# Substitution by substitution: a nanobody against a Bacteroidota phage protein

The target, a phage protein from Bacteroidota (possibly one domain of it): MKSNTKIKLEDAINNAEHYIEQMLLMDDKKLSKHLILFRIQMEMAYKQKNFEAYELLYEYEKQVFTAIIRKDKTLMSMKGKGD

The starting nanobody, numbered sequentially along the chain: QVQLQESGGGLVQAGGSLRLSCAASERIPDDYAVGWFRQAPGREREFLAQITWELGLTYYAESVKDRTTISRDNAKNTVYLEMNNLNADDTGIYFCAATRSWVTSSPSNYDYWGQGTQVTVSS

Folding the sequences together gives this model.
């Protein structure tokens, strides 16, 4: 019998590009704030022994980090081309 | 102090669909999530879905995820629940609720609750 957590993690991974694209539209301050919010949410989930939430939140935090990296690469490319 | 108001309930035919709205009285803070629950008479509240306000991350109960969609419109300060292929077991009072705990199905983690809207599915 498959774990419900494993199935939900697969869904989060499969939807990652959708969420990353939405994050790319956010300003840098809001995106950085979400890293802090995810860490707070993970701590809350751990204290509540909600380990399904902990794992899902960790996956989403990785997606925020990916979005930050992509924004940084885009900015460096634009500056390197004279903007 | 956030007040939540559900709307869109009523009588629906089996096999039909519902679309519920949850309007908030004030701007929902960025660190909040909104969930939907339902309660049939004599039963405990059942989690259906949650959406985080700022990023729109969704979390569904497995029993309904194949026919249920939660969404939000940040400009209208409103969260929506759509559910298709209704049957008599979907009859009950539907509640929206707000929480600062993401990815939670436990009613005890929700701080603010609406008054509920009745959905009745006829055969």
């Amino acid at each position: 019998m498959k774990s419900n957590t494993k199935i939900k993690l697969e869904d989060a991974i499969n939807n990652a590009e959708h969420y990353i694209e939405q994050m790319l539209l956010m300003d840098d301050k809001k995106l950085s704030k979400h890293l802090i919010l995810f860490r707070i949410q993970m701590e809350m989930a751990y204290k509540q022994k909600n380990f399904e939430a902990y794992e899902l939140l960790y996956e989403y935090e990785k997606q925020v980090f990916t979005a930050i990296i992509r924004k940084d690469k885009t900015l460096m490319s634009m500056k390197g081309k004279g903007d | 102090q956030v007040q939540l108001q559900e709307s869109g309930g009523g009588l629906v035919q089996a096999g039909g669909s519902l679309r519920l709205s949850c309007a908030a009285s004030e701007r929902i803070p960025d660190d909040y999530a909104v969930g939907w629950f339902r309660q049939a008479p004599g039963r405990e509240r059942e989690f259906l879905a949650q959406i985080t306000w700022e990023l729109g991350l969704t979390y569904y109960a497995e029993s309904v995820k194949d026919r249920t969609t939660i969404s939000r419109d940040n400009a209208k300060n409103t969260v929506y629940l759509e559910m298709n292929n209704l049957n008599a077991d979907d009859t009950g009072i539907y509640f929206c609720a707000a929480t600062r705990s993401w990815v939670t199905s436990s009613p005890s983690n929700y701080d603010y609750w609406g008054q509920g809207t009745q959905v009745t599915v006829s055969s």

All structures and outcomes here come from computational predictions of the complex and its interface, not from measurements.

## 1. S101→A + V103→F

With S101→A + V103→F, both in CDR3, predicted affinity was higher. V103 had rested against target A53 and L57, its backbone hydrogen-bonded to target N50. Phenylalanine kept all of that and also reached target L56 and Y60, while A101, like the serine, only grazed the target. Framework E62 also gained contact with target N4. Fuller coverage of a hydrophobic patch is the likeliest explanation, though the substitutions were not tested separately. This variant became the current lead.

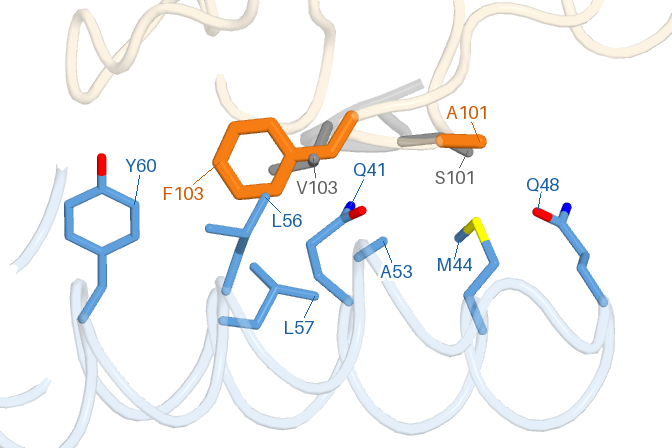
V103→F and S101→A beside target Q41, M44, A53, L56, L57 and Y60, with old side chains in gray, new ones in orange and target residues in blue. Throughout, dashed lines are the polar contacts of just the one model drawn; the description keeps to bonds found in a majority of the models.

## 2. W102→Y + F103→A

W102→Y + F103→A made a much poorer predicted binder. In the current lead, these CDR3 rings lay against target F38 and Q41 (W102) and the patch from A53 to Y60 (F103). The variant could not be placed reliably, so its contacts are unknown. Shrinking both residues probably removed too much nonpolar surface.

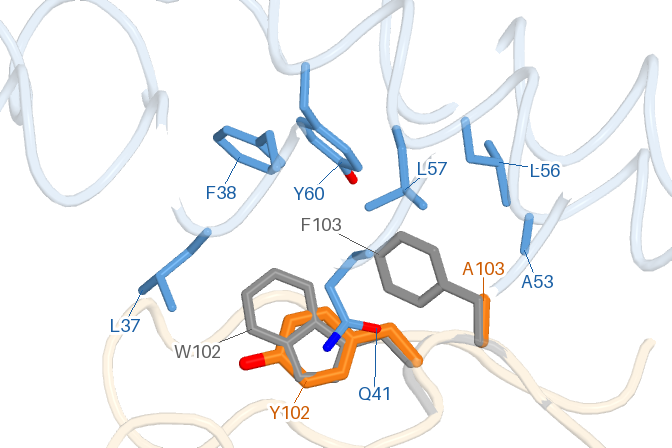
F103→A and W102→Y, laid onto the earlier pose, near target F38, Q41, A53, L56, L57 and Y60.

## 3. D31→M + W102→T

Predicted affinity was far lower for D31→M + W102→T, and the model settled on no trustworthy arrangement. CDR1's D31 had touched target L37, a reasonable neighbor for methionine. Threonine, however, is too small to cover target F38 and Q41 as tryptophan did, making it the stronger suspect.

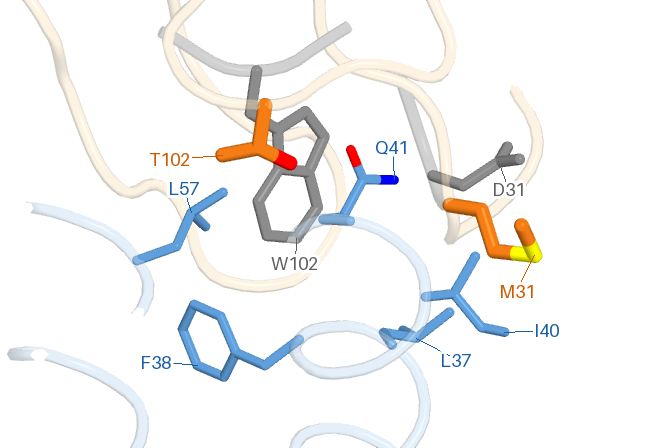
W102→T and D31→M near target L37, F38, Q41 and L57.

## 4. R100→E + T104→I

The CDR3 pair R100→E + T104→I was predicted to destabilize the complex severely. The nanobody shifted: the backbone hydrogen bond from position 100 to target Q41 disappeared, and E100 and D31 formed salt bridges with target K33. Binder L55 lost target H34 and F38, binder L57 also lost F38, and I104 only brushed Q41. The reversed charge may have drawn the loop toward K33 at the expense of hydrophobic packing.

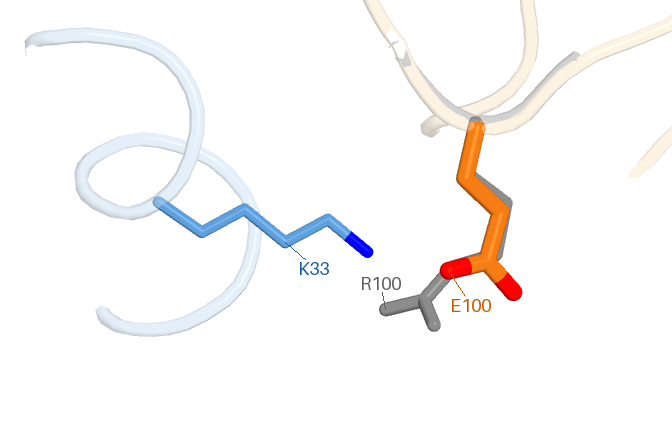
R100→E and target K33, with the old binder laid onto the new pose.

## 5. D30→N + F103→L

D30→N + F103→L gave a far poorer predicted binder, with no dependable binding geometry. Asparagine lacks the charge that CDR1's D30 had used in a salt bridge with target K33, and leucine lacks the ring that had extended to target Y60. Either loss could have mattered.

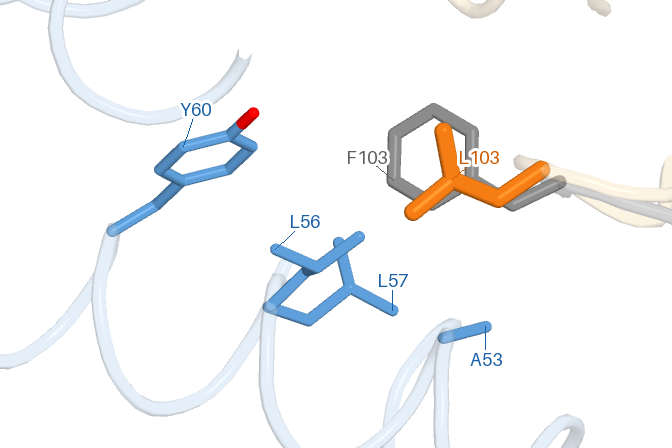
F103→L near target A53, L56, L57 and Y60.

## 6. D31→L + F103→K

For D31→L + F103→K, predicted affinity fell sharply, and the nanobody's placement became uncertain. Leucine should suit target L37, which D31 had touched. Lysine at 103 seems the likelier problem, since it brings a charge to a position that had faced a largely hydrophobic surface.

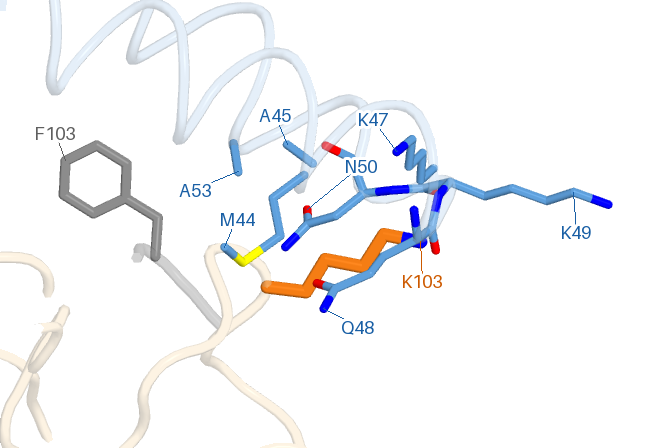
F103→K, laid onto the earlier pose, near target M44, K47, Q48, N50 and A53.

## 7. Y59→Q

Y59→Q, in CDR2, lowered predicted affinity. The tyrosine had lain against target K8, E52 and L56 and hydrogen-bonded to E52. Glutamine retained only K8, and binder E62 lost both its contact with target N4 and its salt bridge to K8. Although glutamine can form hydrogen bonds, it apparently lacked the reach and flat face this site favors.

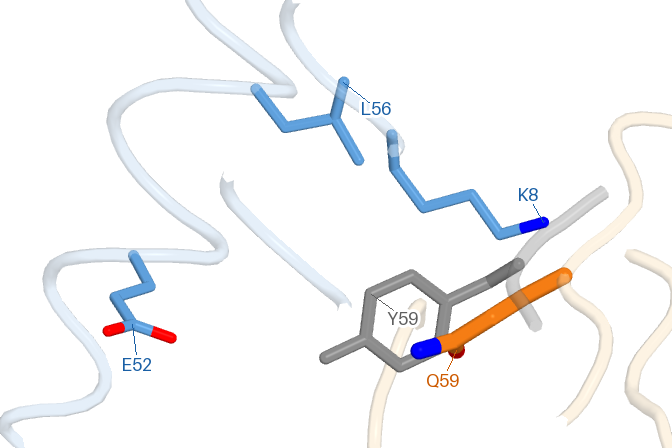
Y59→Q beside target K8, E52 and L56.

## 8. L57→G

L57→G in the binder's CDR2 was predicted to destabilize the complex greatly, leaving no credible docked structure. The leucine had nestled among target Y19, F38 and Y60. Glycine offers these rings no side chain and also makes the backbone more flexible. As a lone substitution, this was direct evidence that the position matters in the predictions.

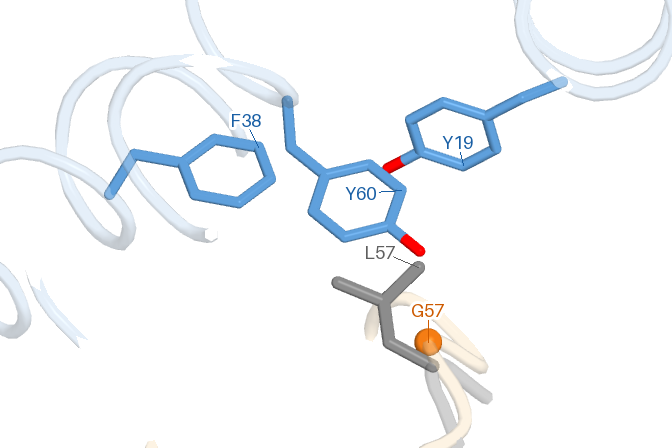
Binder L57→G among target Y19, F38 and Y60.

## 9. D31→Y + R100→H

D31→Y + R100→H left predicted affinity essentially unchanged. Y31 touched target L37 as the aspartate had, and H100 preserved the backbone hydrogen bond to target Q41 while adding contact with M44. Both positions appeared fairly tolerant, which makes sense at 100, where the bond uses main-chain atoms. The current lead stayed in place.

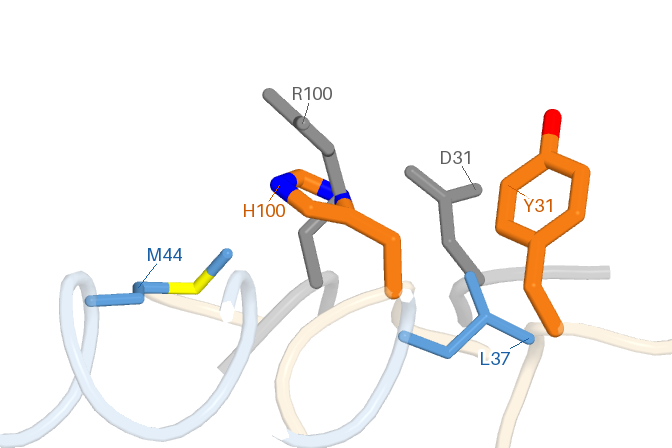
R100→H and D31→Y with target L37 and M44.

## 10. E54→D + L55→V

Shortening neighboring CDR2 residues with E54→D + L55→V produced a comparable predicted binder. E54 had only skimmed target K30, and D54 similarly skimmed H34 and L37. Valine held on to target H34 but no longer reached F38, a loss that seemed affordable here. Neither substitution was kept.

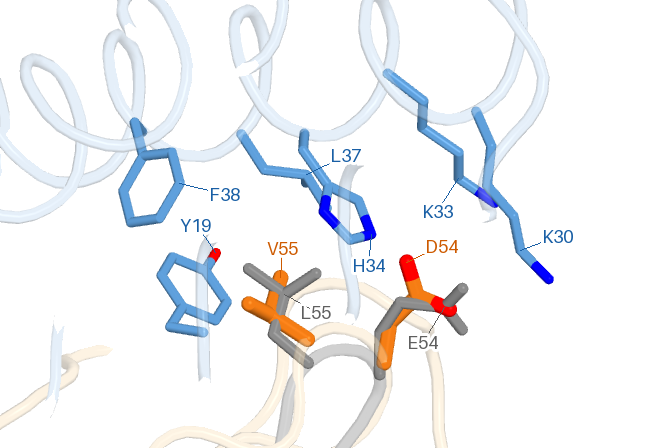
L55→V and E54→D near target K30, H34, L37 and F38.

## 11. L55→F + F103→I

L55→F + F103→I drove predicted affinity far down, and no convincing complex emerged. Phenylalanine might crowd the space that L55 occupied against target H34 and F38, while the shorter, branched isoleucine might cover less of the patch under F103. Keeping both positions hydrophobic was not enough, which suggests that shape matters too.

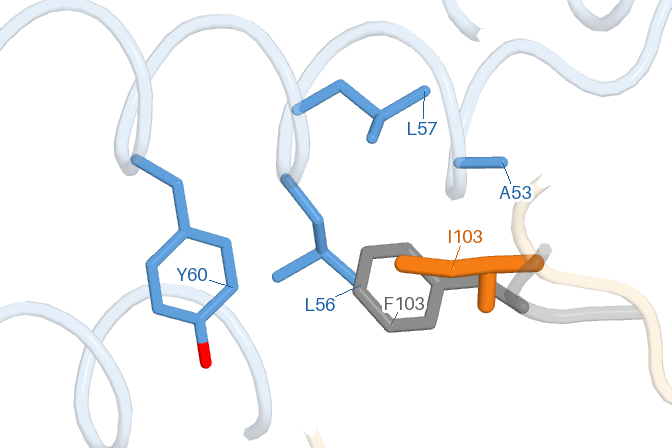
F103→I, laid onto the earlier pose, beside target A53, L56, L57 and Y60.

## 12. T58→P + N109→S

T58→P + N109→S was predicted to stabilize the complex. T58 in CDR2 had made no consistent contact, whereas proline sat against target Y19. In CDR3, S109 gave up the asparagine's faint contact with target Q48. Proline pairs well with aromatic rings and restricts the backbone, so it plausibly drove the gain, though a contribution from S109 cannot be excluded. Both substitutions joined the current lead.

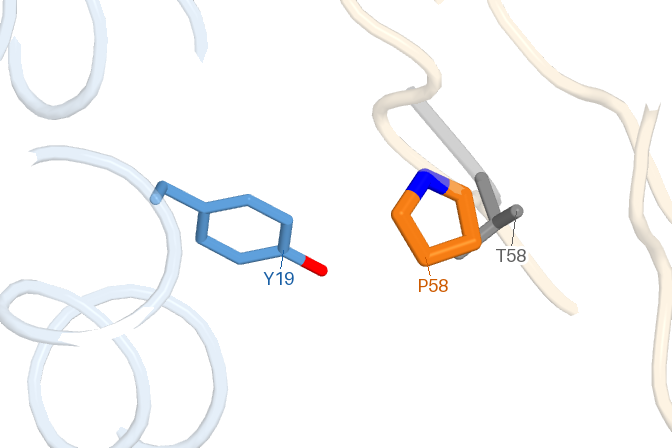
T58→P beside target Y19.

## 13. P58→F + A101→R

The variant with P58→F + A101→R was a poorer predicted binder. F58 gave up the proline's contact with target Y19 and only grazed Y60, and nearby binder L55 lost target M23 and M26. Arginine engaged target M44 and Q48 where alanine had hardly reached the surface, but that apparently did not make up for looser CDR2 packing.

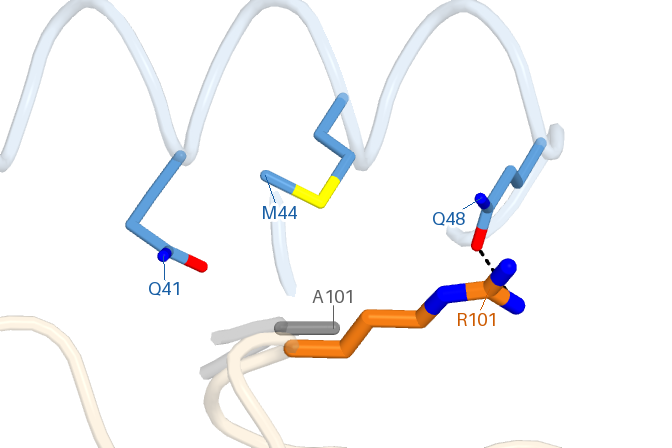
A101→R near target Q41, M44 and Q48.

## 14. R100→K

R100→K made no appreciable difference to predicted affinity. Lysine preserved the positive charge and the backbone hydrogen bond to target Q41. As with histidine earlier, the main chain seemed to do the work. The current lead retained arginine.

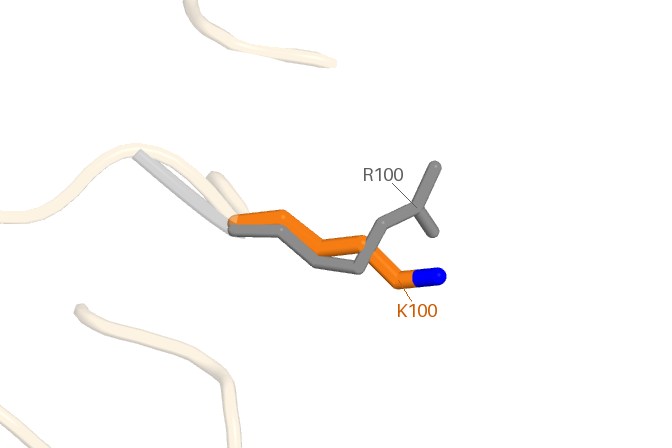
R100→K, with no target residue close enough to be drawn.

## 15. D30→R + F103→N

With D30→R + F103→N, predicted affinity was much lower, and the model could not position the nanobody with confidence. D30 had only lightly touched target K33 and L37 in the current lead, although an arginine there could be repelled by K33. Small, polar asparagine is also an unlikely match for the hydrophobic surface that F103 had covered.

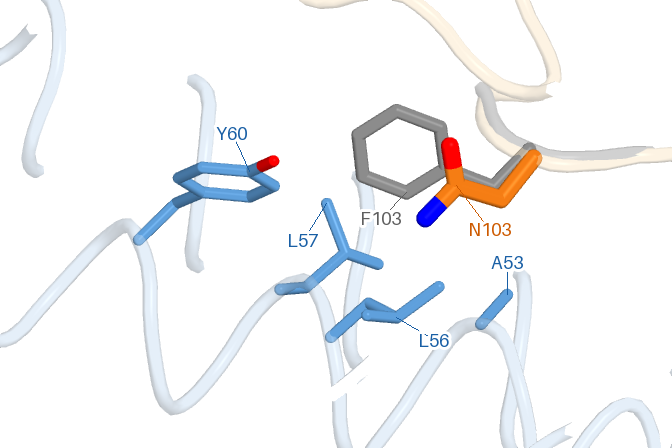
F103→N, laid onto the earlier pose, near target A53, L56, L57 and Y60.

## 16. P29→S

P29→S, in CDR1, yielded a better predicted binder. Neither proline nor serine made lasting contact with the target, so the contacts do not explain the gain. Freeing the backbone may have helped the loop settle, but that is conjecture. The serine was carried into the current lead.

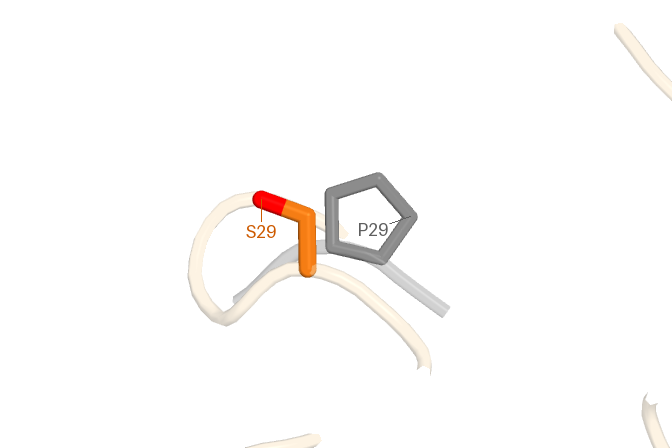
P29→S, with no target residue near enough to be shown.

## 17. L57→R + Y59→W

The CDR2 substitutions L57→R + Y59→W were predicted to destabilize the complex substantially. R57 still met target Y19 and Y60 but lost F38. W59 kept only target K8, losing L56 and the hydrogen-bonded E52. Binder K65 gained target I7, but other contacts broke: binder L55 with target M23, E62's salt bridge with target K8, and W102 with target L57. The larger side chains probably fitted poorly enough to disturb the surrounding interface.

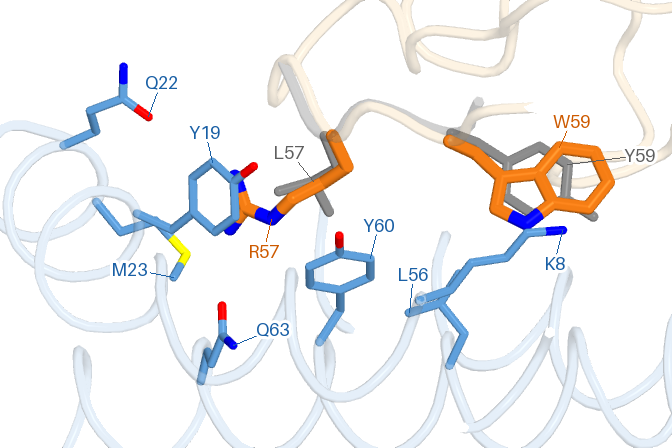
Binder L57→R and Y59→W near target K8, Y19, L56 and Y60.

## 18. F103→L + S105→T

Predicted affinity dropped steeply with F103→L + S105→T. Leucine still touched target A53, L56 and L57, but contact with Y60 and the backbone hydrogen bond to N50 were gone, as was binder E62's salt bridge to target K8. Position 105, also in CDR3, stayed off the target either way. That points toward the missing ring, although threonine could have altered the loop's shape.

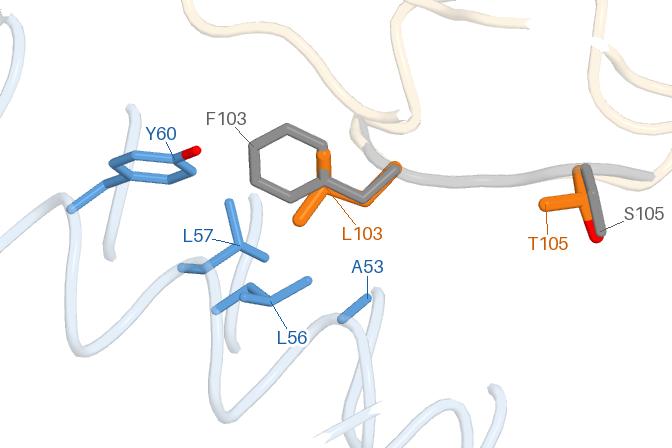
F103→L and S105→T, shown with target A53, L56, L57 and Y60.

## 19. L55→I + W102→F

L55→I + W102→F held predicted affinity about level. Isoleucine kept target M23, H34 and F38 but lost M26. F102 reproduced the tryptophan's contacts with target F38, Q41 and L57, including the backbone hydrogen bond to Q41, and added L37. A smaller nonpolar ring thus seemed sufficient at 102, but the variant did not displace the current lead.

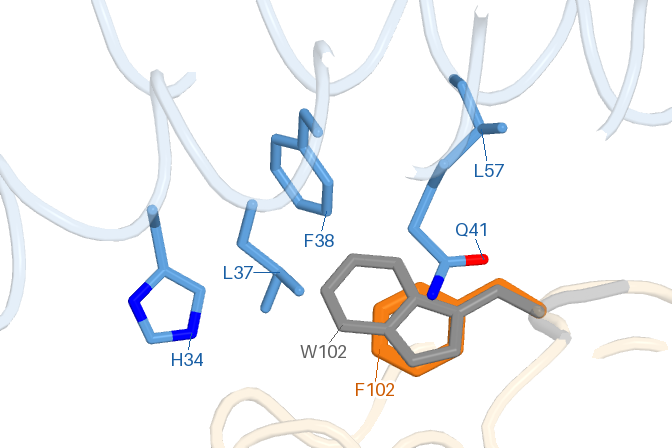
W102→F beside target H34, L37, F38, Q41 and L57.

## The final design

The best design overall was variant 16, carrying P29→S + T58→P + S101→A + V103→F + N109→S. Its predicted affinity was far higher than that of the starting nanobody, and its interface was modelled with confidence.

Its sequence: QVQLQESGGGLVQAGGSLRLSCAASERISDDYAVGWFRQAPGREREFLAQITWELGLPYYAESVKDRTTISRDNAKNTVYLEMNNLNADDTGIYFCAATRAWFTSSPSSYDYWGQGTQVTVSS

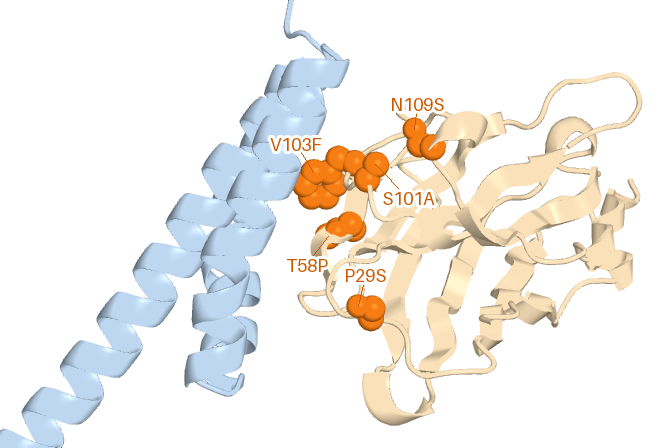
The whole final complex, with the target in pale blue, the binder in pale orange and side chains that differ from the start as orange spheres.

## What this target wants from a binder

The predictions favor nonpolar and aromatic side chains from CDR2 and CDR3, fitted closely to the target's helices. In CDR3, they favor phenylalanine at 103, spanning target A53, L56, L57 and Y60, and tryptophan or phenylalanine at 102, against F38 and Q41. Backbone hydrogen bonds to target Q41 and N50 accompany this packing. Every variant that replaced F103 was a much poorer predicted binder, although each also carried another substitution.

In CDR2, the predictions favor leucine at binder position 57, among target Y19, F38 and Y60, and tyrosine at 59, bridging target K8, E52 and L56. Proline at 58 appears to suit target Y19, and position 55 accepted leucine, isoleucine or valine near target H34.

Salt bridges completed the final model, joining binder D30, E54, E62 and K65 to target K33, K30, K8 and D11 respectively, though their individual worth was not established. Positions 31 and 100 allowed some variety, and serine was preferred to proline at 29 without touching the target.

The predictions argue against stripping the side chain from binder position 57 or swapping Y59 for glutamine. More tentatively, they disfavor small or polar residues at 102 and 103, bulkier ones across CDR2, and a negative charge at 100. New contacts offered little when they came at the cost of the central hydrophobic packing.